Researcher: The target is a SixA phosphatase family protein from Cyclobacteriaceae.

Target sequence: MTKELMLMRHGEAEPGNSQSGDFNRKLTHFGENQVRRLAEMLKSNTQEVDLLIHSTALRCKLTADLMGNTLKPRKTTASQGIYRAGHLELLGLINEWDIAINKVILVGHNPTISFMVSYLTGEQHILLLPGMMARIHFEGHAWDEVSKDSGVLAEVLQ

Starting minibinder: MTLRFEDANGTVYAASAVAASFGDNVAFSLRIRRRSPDATLAGTVEVRDRDGRVVDELKIRLDAFDDQAELDALVPAADADEGVTFEADLEPV

Here is the predicted structure of the unmutated complex.
């Protein structure tokens, strides 16, 4: 079975301040609309999402909630590790997914999420803006075969 | 690209970045980290071209309970070759 990984940067977020800090930055109204629009676009052209996984940072949780309201993924999981992850930590997470999982949305943070697109696909100079998503296809049968340059960038959505 | 983020005590903060073309500009997304939360630090990031000329200035802040901060920048393509640098001296707030 072809594997599809959709790497997404959270929607536009409010700036941090001394009371809430970075972890608790919430989405702007514009950020919420970015995410809703993307979710509707995916609903029309994407079959069942097996796993929606996201950083525990508030902006990623809110992004995932909005995506899930429309896409109804089979499972939604928060991952504390994504908040601090570099690309190798993300790769390790990806490599652990069960072979029965075929379509995954991962909501994370720059610069790591953008670098991960380039790392997996060999495409240079990829930068995801808030609310953007890269769709990556792998011809392998298992997530533990996912590695540098092993995927094909199918499209970048916003 | 060179990234230098340093405080008055001489501590150098780990930083990473990605860049991509965006119209007539290059878009950058950066993250800086420290080992553990500490005092709130802030500074002005000077963006310099390969000749050392400041082409932009951006504010950055590491809040006391955070160990990382993010910064997005948009720099004209003429100024943003591989010699571009992002530098800040971080000061307690």
């Amino acid at each position: 079975m072809t594997k599809e990984l959709m790497l997404m940067r959270h929607g536009e977020a409010e700036p941090g301040n001394s009371q809430s800090g970075d972890f608790n930055r919430k989405l702007t109204h514009f950020g919420e609309n970015q995410v809703r629009r993307l979710a509707e676009m995916l609903k029309s052209n994407t079959q069942e999402v097996d796993l929606l996984i996201h950083s525990t940072a508030l902006r990623c949780k809110l992004t995932a909630d909005l995506m899930g309201n429309t896409l109804k993924p089979r499972k939604t999981t928060a991952s504390q590790g994504i908040y601090r992850a570099g690309h190798l930590e993300l790769l390790g997470l990806i490599n652990e997914w069960d072979i029965a999982i075929n379509k995954v949305i991962l909501v994370g943070h720059n610069p790591t999420i953008s670098f991960m697109v380039s790392y997996l696909t060999g495409e240079q100079h990829i930068l995801l803006l808030p609310g953007m998503m890269a769709r990556i296809h792998f011809e392998g049968h298992a997530w533990d075969e996912v590695s540098k340059d092993s995927g094909v960038l199918a499209e970048v959505l916003q | 690209m060179t990234l230098r983020f340093e405080d008055a005590n001489g501590t150098v903060y780990a930083a990473s970045a990605v860049a991509a073309s965006f119209g007539d500009n290059v878009a950058f997304s950066l993250r800086i980290r420290r080992r553990s939360p500490d005092a709130t630090l802030a500074g002005t990031v000077e963006v310099r071209d390969r000749d050392g000329r400041v082409v932009d200035e951006l504010k950055i802040r590491l809040d006391a309970f955070d160990d990382q901060a993010e910064l997005d920048a948009l720099v004209p393509a003429a100024d943003a070759d591989e010699g571009v640098t992002f530098e800040a001296d971080l000061e307690p707030v």

Modeller: All structures and binding outcomes here are computed, not measured.

Researcher: Could changing the binder's Val18 to Ala and Glu70 to Asn weaken the interaction?

Modeller: Yes, it is predicted to weaken it. Val18 sits against the target's Pro111, Phe115 and Leu127, while Glu70 forms salt bridges with target Arg25 and Arg59. The variant has no reliable placement. Ala offers less nonpolar surface and Asn has no charge, so either could be responsible. The starting design remains the incumbent.

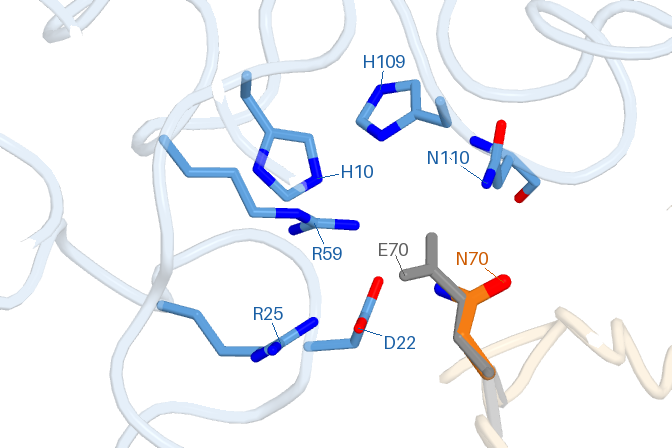
Glu70 to Asn, overlaid on the incumbent's pose near target Asp22, Arg25 and Arg59, with the old side chain gray, the new orange and target residues blue. These views use one predicted model apiece and draw its polar contacts as dashes; some don't hold up in repeat predictions, and the text doesn't count them.

Researcher: Does Asp67 to Glu make the binder stick better?

Modeller: No, predicted binding stays roughly where it was. This loop residue forms a salt bridge with target Arg84. The longer Glu keeps it and also rests against that arginine, suggesting that either acid serves. Asp67 stays.

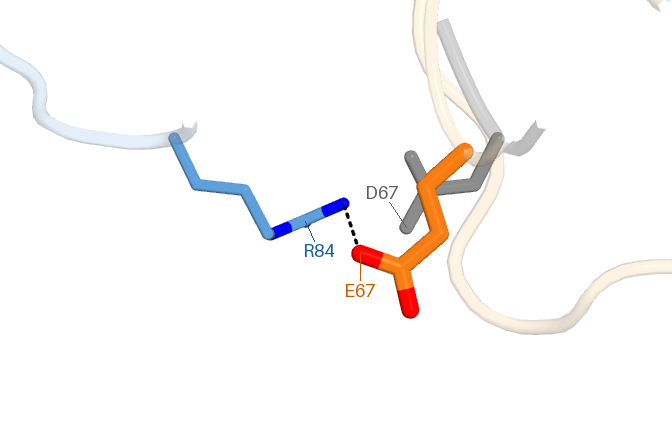
Asp67 to Glu beside target Arg84.

Researcher: Would the binder bind better or worse after Arg31 to Leu and Glu70 to Trp?

Modeller: Far worse, by prediction. Arg31, on strand 3, hydrogen-bonds to the target's Thr112 and Ala85 backbone and lies against its Pro111. Leu cannot make those bonds, and bulky Trp cannot replace Glu70's salt bridges. No convincing complex emerges, and the effects cannot be separated. Neither is kept.

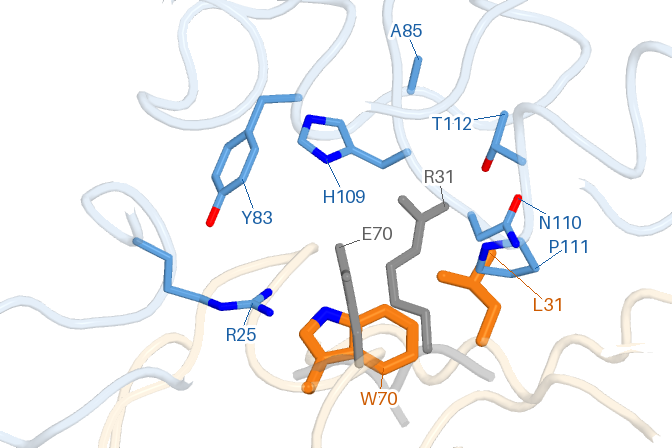
Arg31 to Leu and Glu70 to Trp, overlaid on the incumbent's pose near target Arg25, Ala85, Pro111 and Thr112.

Researcher: Is the binder's Ala69 to Ile beneficial, detrimental or neutral?

Modeller: Beneficial, as modelled. Ala69, on strand 6, has no lasting target contact, whereas the larger Ile reaches target Asp22. Next door, binder Glu70 trades its salt bridge with target Arg25 for one with Arg9 and escapes the like charge of Asp22. Added packing and better charge pairing may both help. This variant becomes the incumbent.

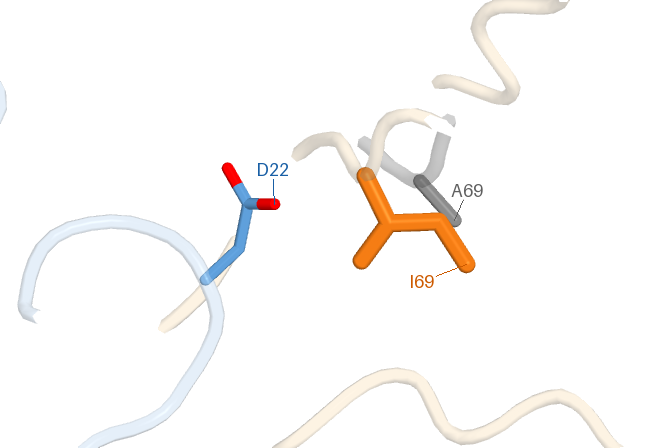
Ala69 to Ile beside target Asp22.

Researcher: How does the binder's Ser29 to Met change affinity?

Modeller: It is expected to lower it sharply. Ser29, on strand 3, nestles against target Asn110 and hydrogen-bonds to it. Met lacks the hydroxyl and probably needs too much room, which could explain why the variant finds no dependable binding position. Ser29 stays.

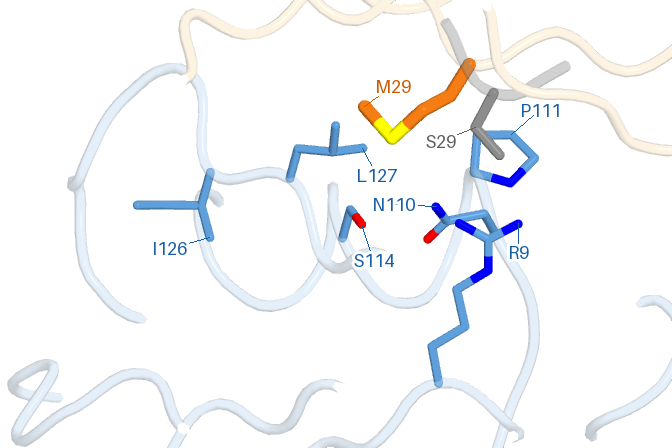
Ser29 to Met near target Arg9, Asn110 and Leu127.

Researcher: Could the binder's Glu70 to Arg weaken the interaction?

Modeller: Yes, the predicted loss is large. In the incumbent, Glu70 pairs with the target's Arg9 and Arg59 and hydrogen-bonds to its His10. A positive side chain would presumably be repelled by those arginines, and the variant cannot be placed with confidence. Glu70 stays.

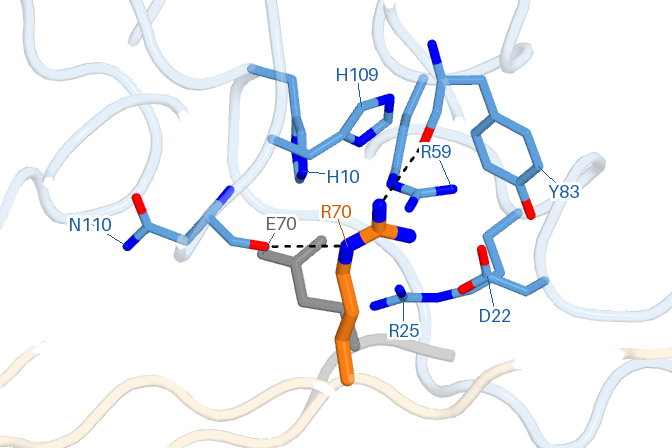
Glu70 to Arg near target His10, Arg25 and Arg59.

Researcher: Do Arg31 to Ser and Arg33 to Val make the binder stick better?

Modeller: No, computed binding is much worse, with no trustworthy arrangement. Arg31 bonds to target Ala85 and Thr112, and Arg33 to the backbone of target Arg84. Short side chains probably cannot span those gaps, and removing the like charge beside Arg84 apparently fails to compensate. Each replacement's share is unknown, and both are dropped.

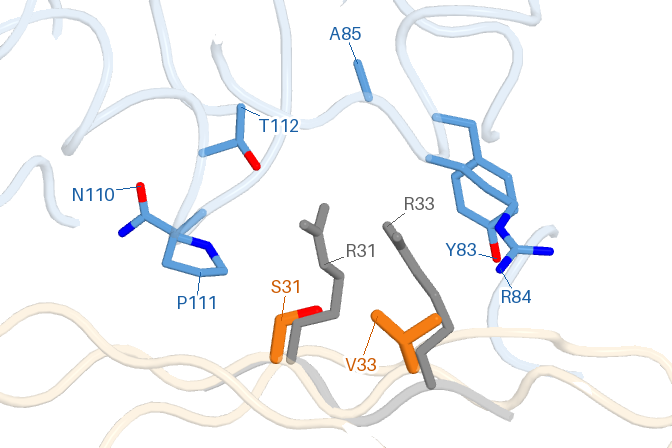
Arg31 to Ser and Arg33 to Val near target Arg84, Ala85 and Thr112.

Researcher: Would the binder bind better or worse after Asp66 to Phe?

Modeller: Much worse, the prediction says. Asp66, in a loop, lies against target Gly21 and Asp22 and hydrogen-bonds to the latter's backbone. A bulky, nonpolar ring seems ill suited to that close polar contact, and the variant has no clear bound position. Asp66 stays.

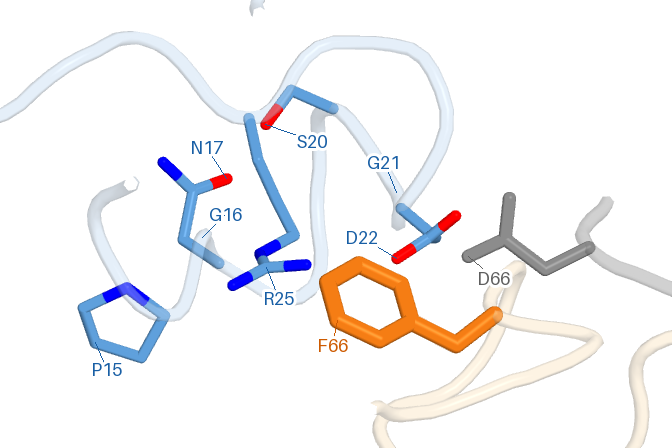
Asp66 to Phe near target Gly21 and Asp22.

Researcher: Choose a label for the binder's Ala17 to Arg with Val18 to Pro: beneficial, detrimental or neutral.

Modeller: Strongly detrimental in the prediction, which yields no reliable complex. On strand 2, Ala17 only grazes target Pro111, while Val18 covers the nonpolar patch running to target Leu127. Proline lacks a backbone NH and may distort the strand, though the large, charged Arg could also interfere. Neither is kept.

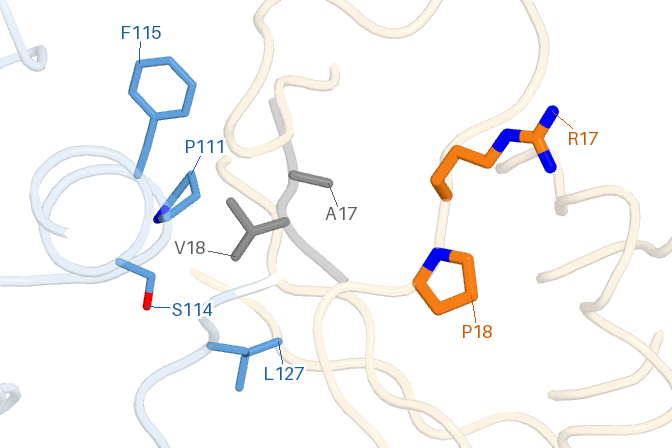
Ala17 to Arg and Val18 to Pro, overlaid on the incumbent's pose near target Pro111, Phe115 and Leu127.

Researcher: How does the binder's Ala27 to Thr change affinity?

Modeller: It raises predicted affinity greatly. Both residues sit against target Leu127 from strand 3. Elsewhere, binder Phe22 now meets Leu127, binder Asp67 leans on target Arg84, and the backbone of binder Glu70 hydrogen-bonds to target Asp22. Branched Thr suits strands and adds a little bulk, so it may seat the whole sheet better. This is the new incumbent.

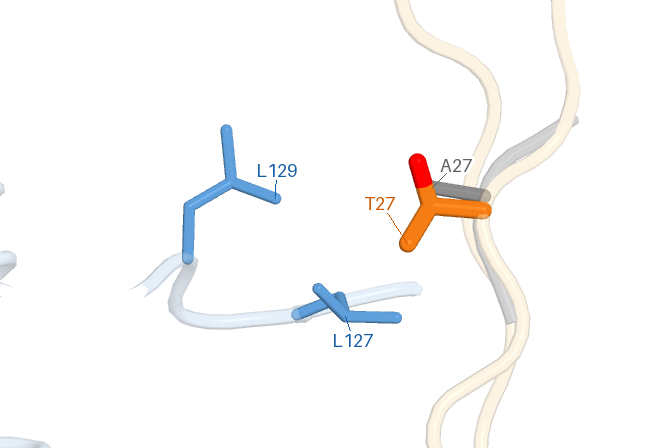
Ala27 to Thr beside target Leu127 and Leu129.

Researcher: Could the binder's Ala20 to Tyr weaken the interaction?

Modeller: Yes, modelled binding is far weaker. Ala20, on strand 2, touches target Leu127. Tyr keeps that contact and reaches target His125, but binder Phe22 loses its hold on target Leu127 and Leu129. The large ring may prop this part of the interface open. Ala20 stays.

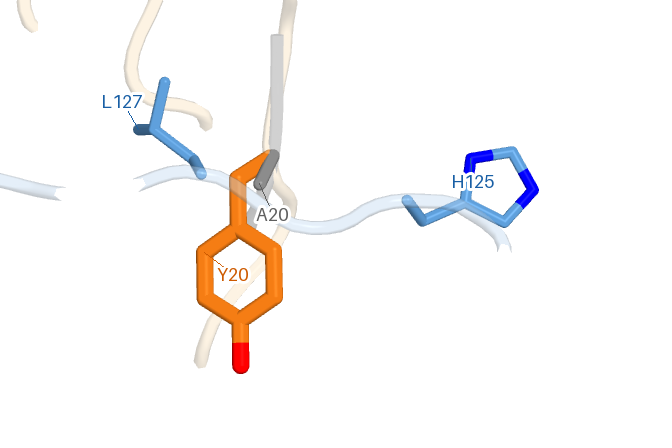
Ala20 to Tyr beside target His125 and Leu127.

Researcher: Does Glu46 to Arg make the binder stick better?

Modeller: No, binding is expected to stay similar. Neither residue engages the target from this strand 4 position, which probably explains why charge reversal is tolerated. Contacts shift elsewhere: binder Lys59 meets target Asn17, for example, while binder Phe65 and Asp66 leave target Gly21. The incumbent stands.

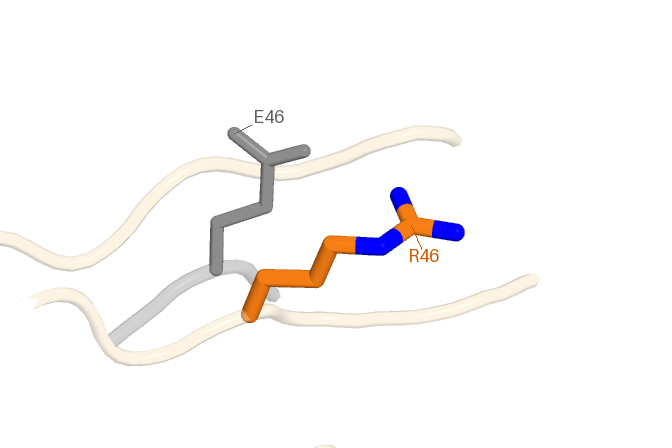
Glu46 to Arg, with no target residue near enough to draw.

Researcher: Would the binder bind better or worse after Asp49 to Asn?

Modeller: Neither; predicted binding is about the same. This loop position makes no persistent target contact with or without its charge. Binder Phe65 comes away from target Ser20 and Gly21 at no apparent cost. The incumbent is unchanged.

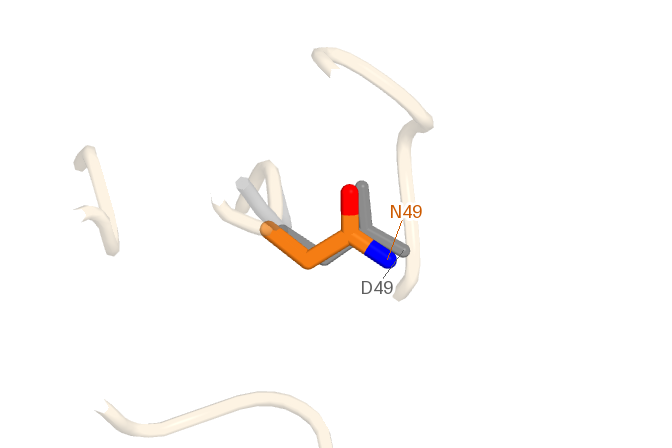
Asp49 to Asn, with no target residue within drawing range.

Researcher: Is the binder's Asp49 to Asn together with Phe65 to His beneficial, detrimental or neutral?

Modeller: Beneficial, as computed. Loop residue Phe65 rests on target Ser20 and Gly21, and His gives up that contact. Meanwhile, binder Lys59 and Arg61 on strand 5 settle against target Asn17, and Arg61 forms a backbone-to-backbone hydrogen bond with target Gly16. Since Asn49 alone is neutral, His65 is the likely cause, though the pair may cooperate. The smaller, more polar ring may let strand 5 approach the target's loop. Both replacements enter the incumbent.

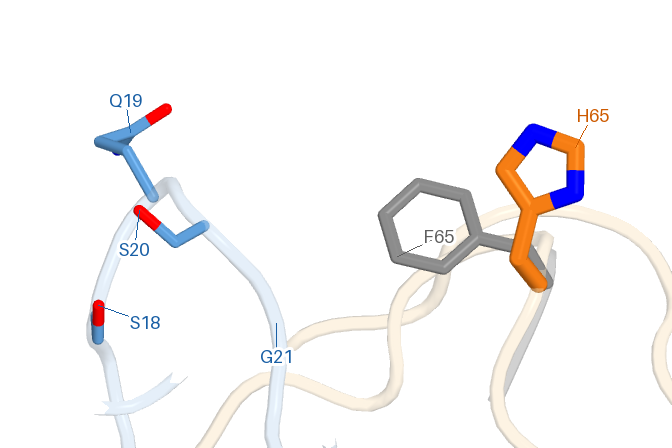
Phe65 to His near target Ser18, Gln19, Ser20 and Gly21.

Researcher: How do the binder's Ser29 to Gln and Asp72 to Glu change affinity?

Modeller: They lower predicted affinity steeply, leaving the bound arrangement uncertain. Ser29 hydrogen-bonds to target Arg9 and Asn110, and Asp72, on strand 6, forms a salt bridge with that same Arg9. Both replacements stay polar but are longer, so crowding is plausible, although neither can be singled out. Both are dropped.

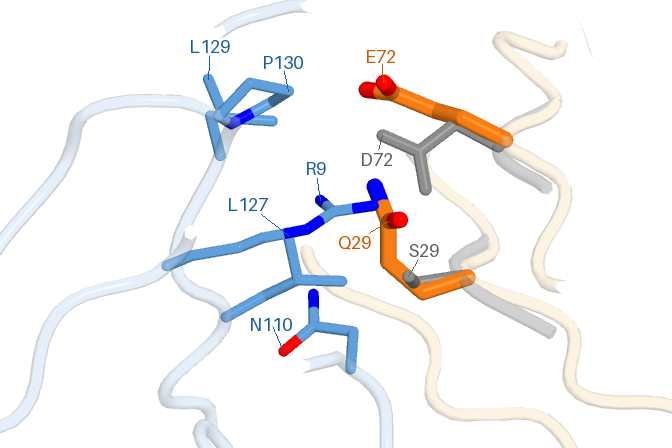
Ser29 to Gln and Asp72 to Glu, overlaid on the incumbent's pose near target Arg9 and Asn110.

Researcher: Could the binder's Ile60 to Pro weaken the interaction?

Modeller: Yes, it is predicted to weaken it greatly. Ile60 merely brushes target Gly16 and Asn17, and Pro makes no stable contact. However, binder Lys59 loses target Asn17, and binder Arg61 loses target Gln19 and its backbone bond to Gly16, touching Ser18 instead. Proline probably bends strand 5 out of alignment with the target's loop. Ile60 stays.

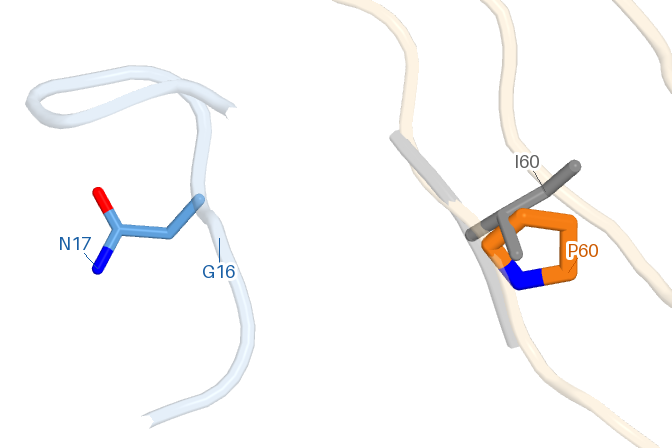
Ile60 to Pro near target Gly16 and Asn17.

Researcher: Which design comes out best overall?

Modeller: The incumbent carrying Ala27 to Thr, Asp49 to Asn, Phe65 to His and Ala69 to Ile. Its predicted binding is far better than the starting design's, and its interface is modelled with confidence.

Final sequence: MTLRFEDANGTVYAASAVAASFGDNVTFSLRIRRRSPDATLAGTVEVRNRDGRVVDELKIRLDAHDDQIELDALVPAADADEGVTFEADLEPV

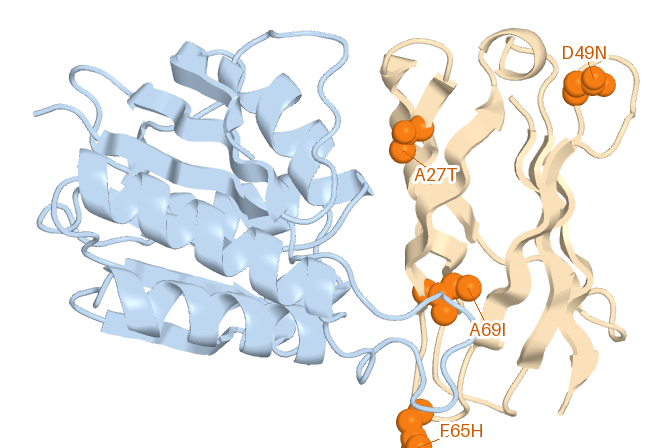
The final complex, with the target pale blue, the binder pale orange and side chains that differ from the start as orange spheres.

Researcher: What does this target want from a binder?

Modeller: The predictions favor acids facing its arginines: binder Glu70 toward target Arg9 and Arg59, Asp72 toward Arg9, and Asp or Glu at 67 toward Arg84. They also favor keeping the binder's hydrogen bonds, from small Ser29 to target Arg9 and Asn110, from long Arg31 and Arg33 to target Thr112 and the Arg84 backbone, and from Asp66 to the backbone of target Asp22 and Phe23.

For packing, they favor binder Val18, Ala20, Phe22 and Thr27 over the target's Pro111, Leu127 and Leu129, and binder Ile69 against target Asp22. His at binder position 65, seen only alongside Asn49, is preferred to Phe, with strand 5 lying along target Gly16 and Asn17.

In the binder, they argue against a positive charge at 70, bulky side chains at 20, 29 or 66, and proline in the contacting strands.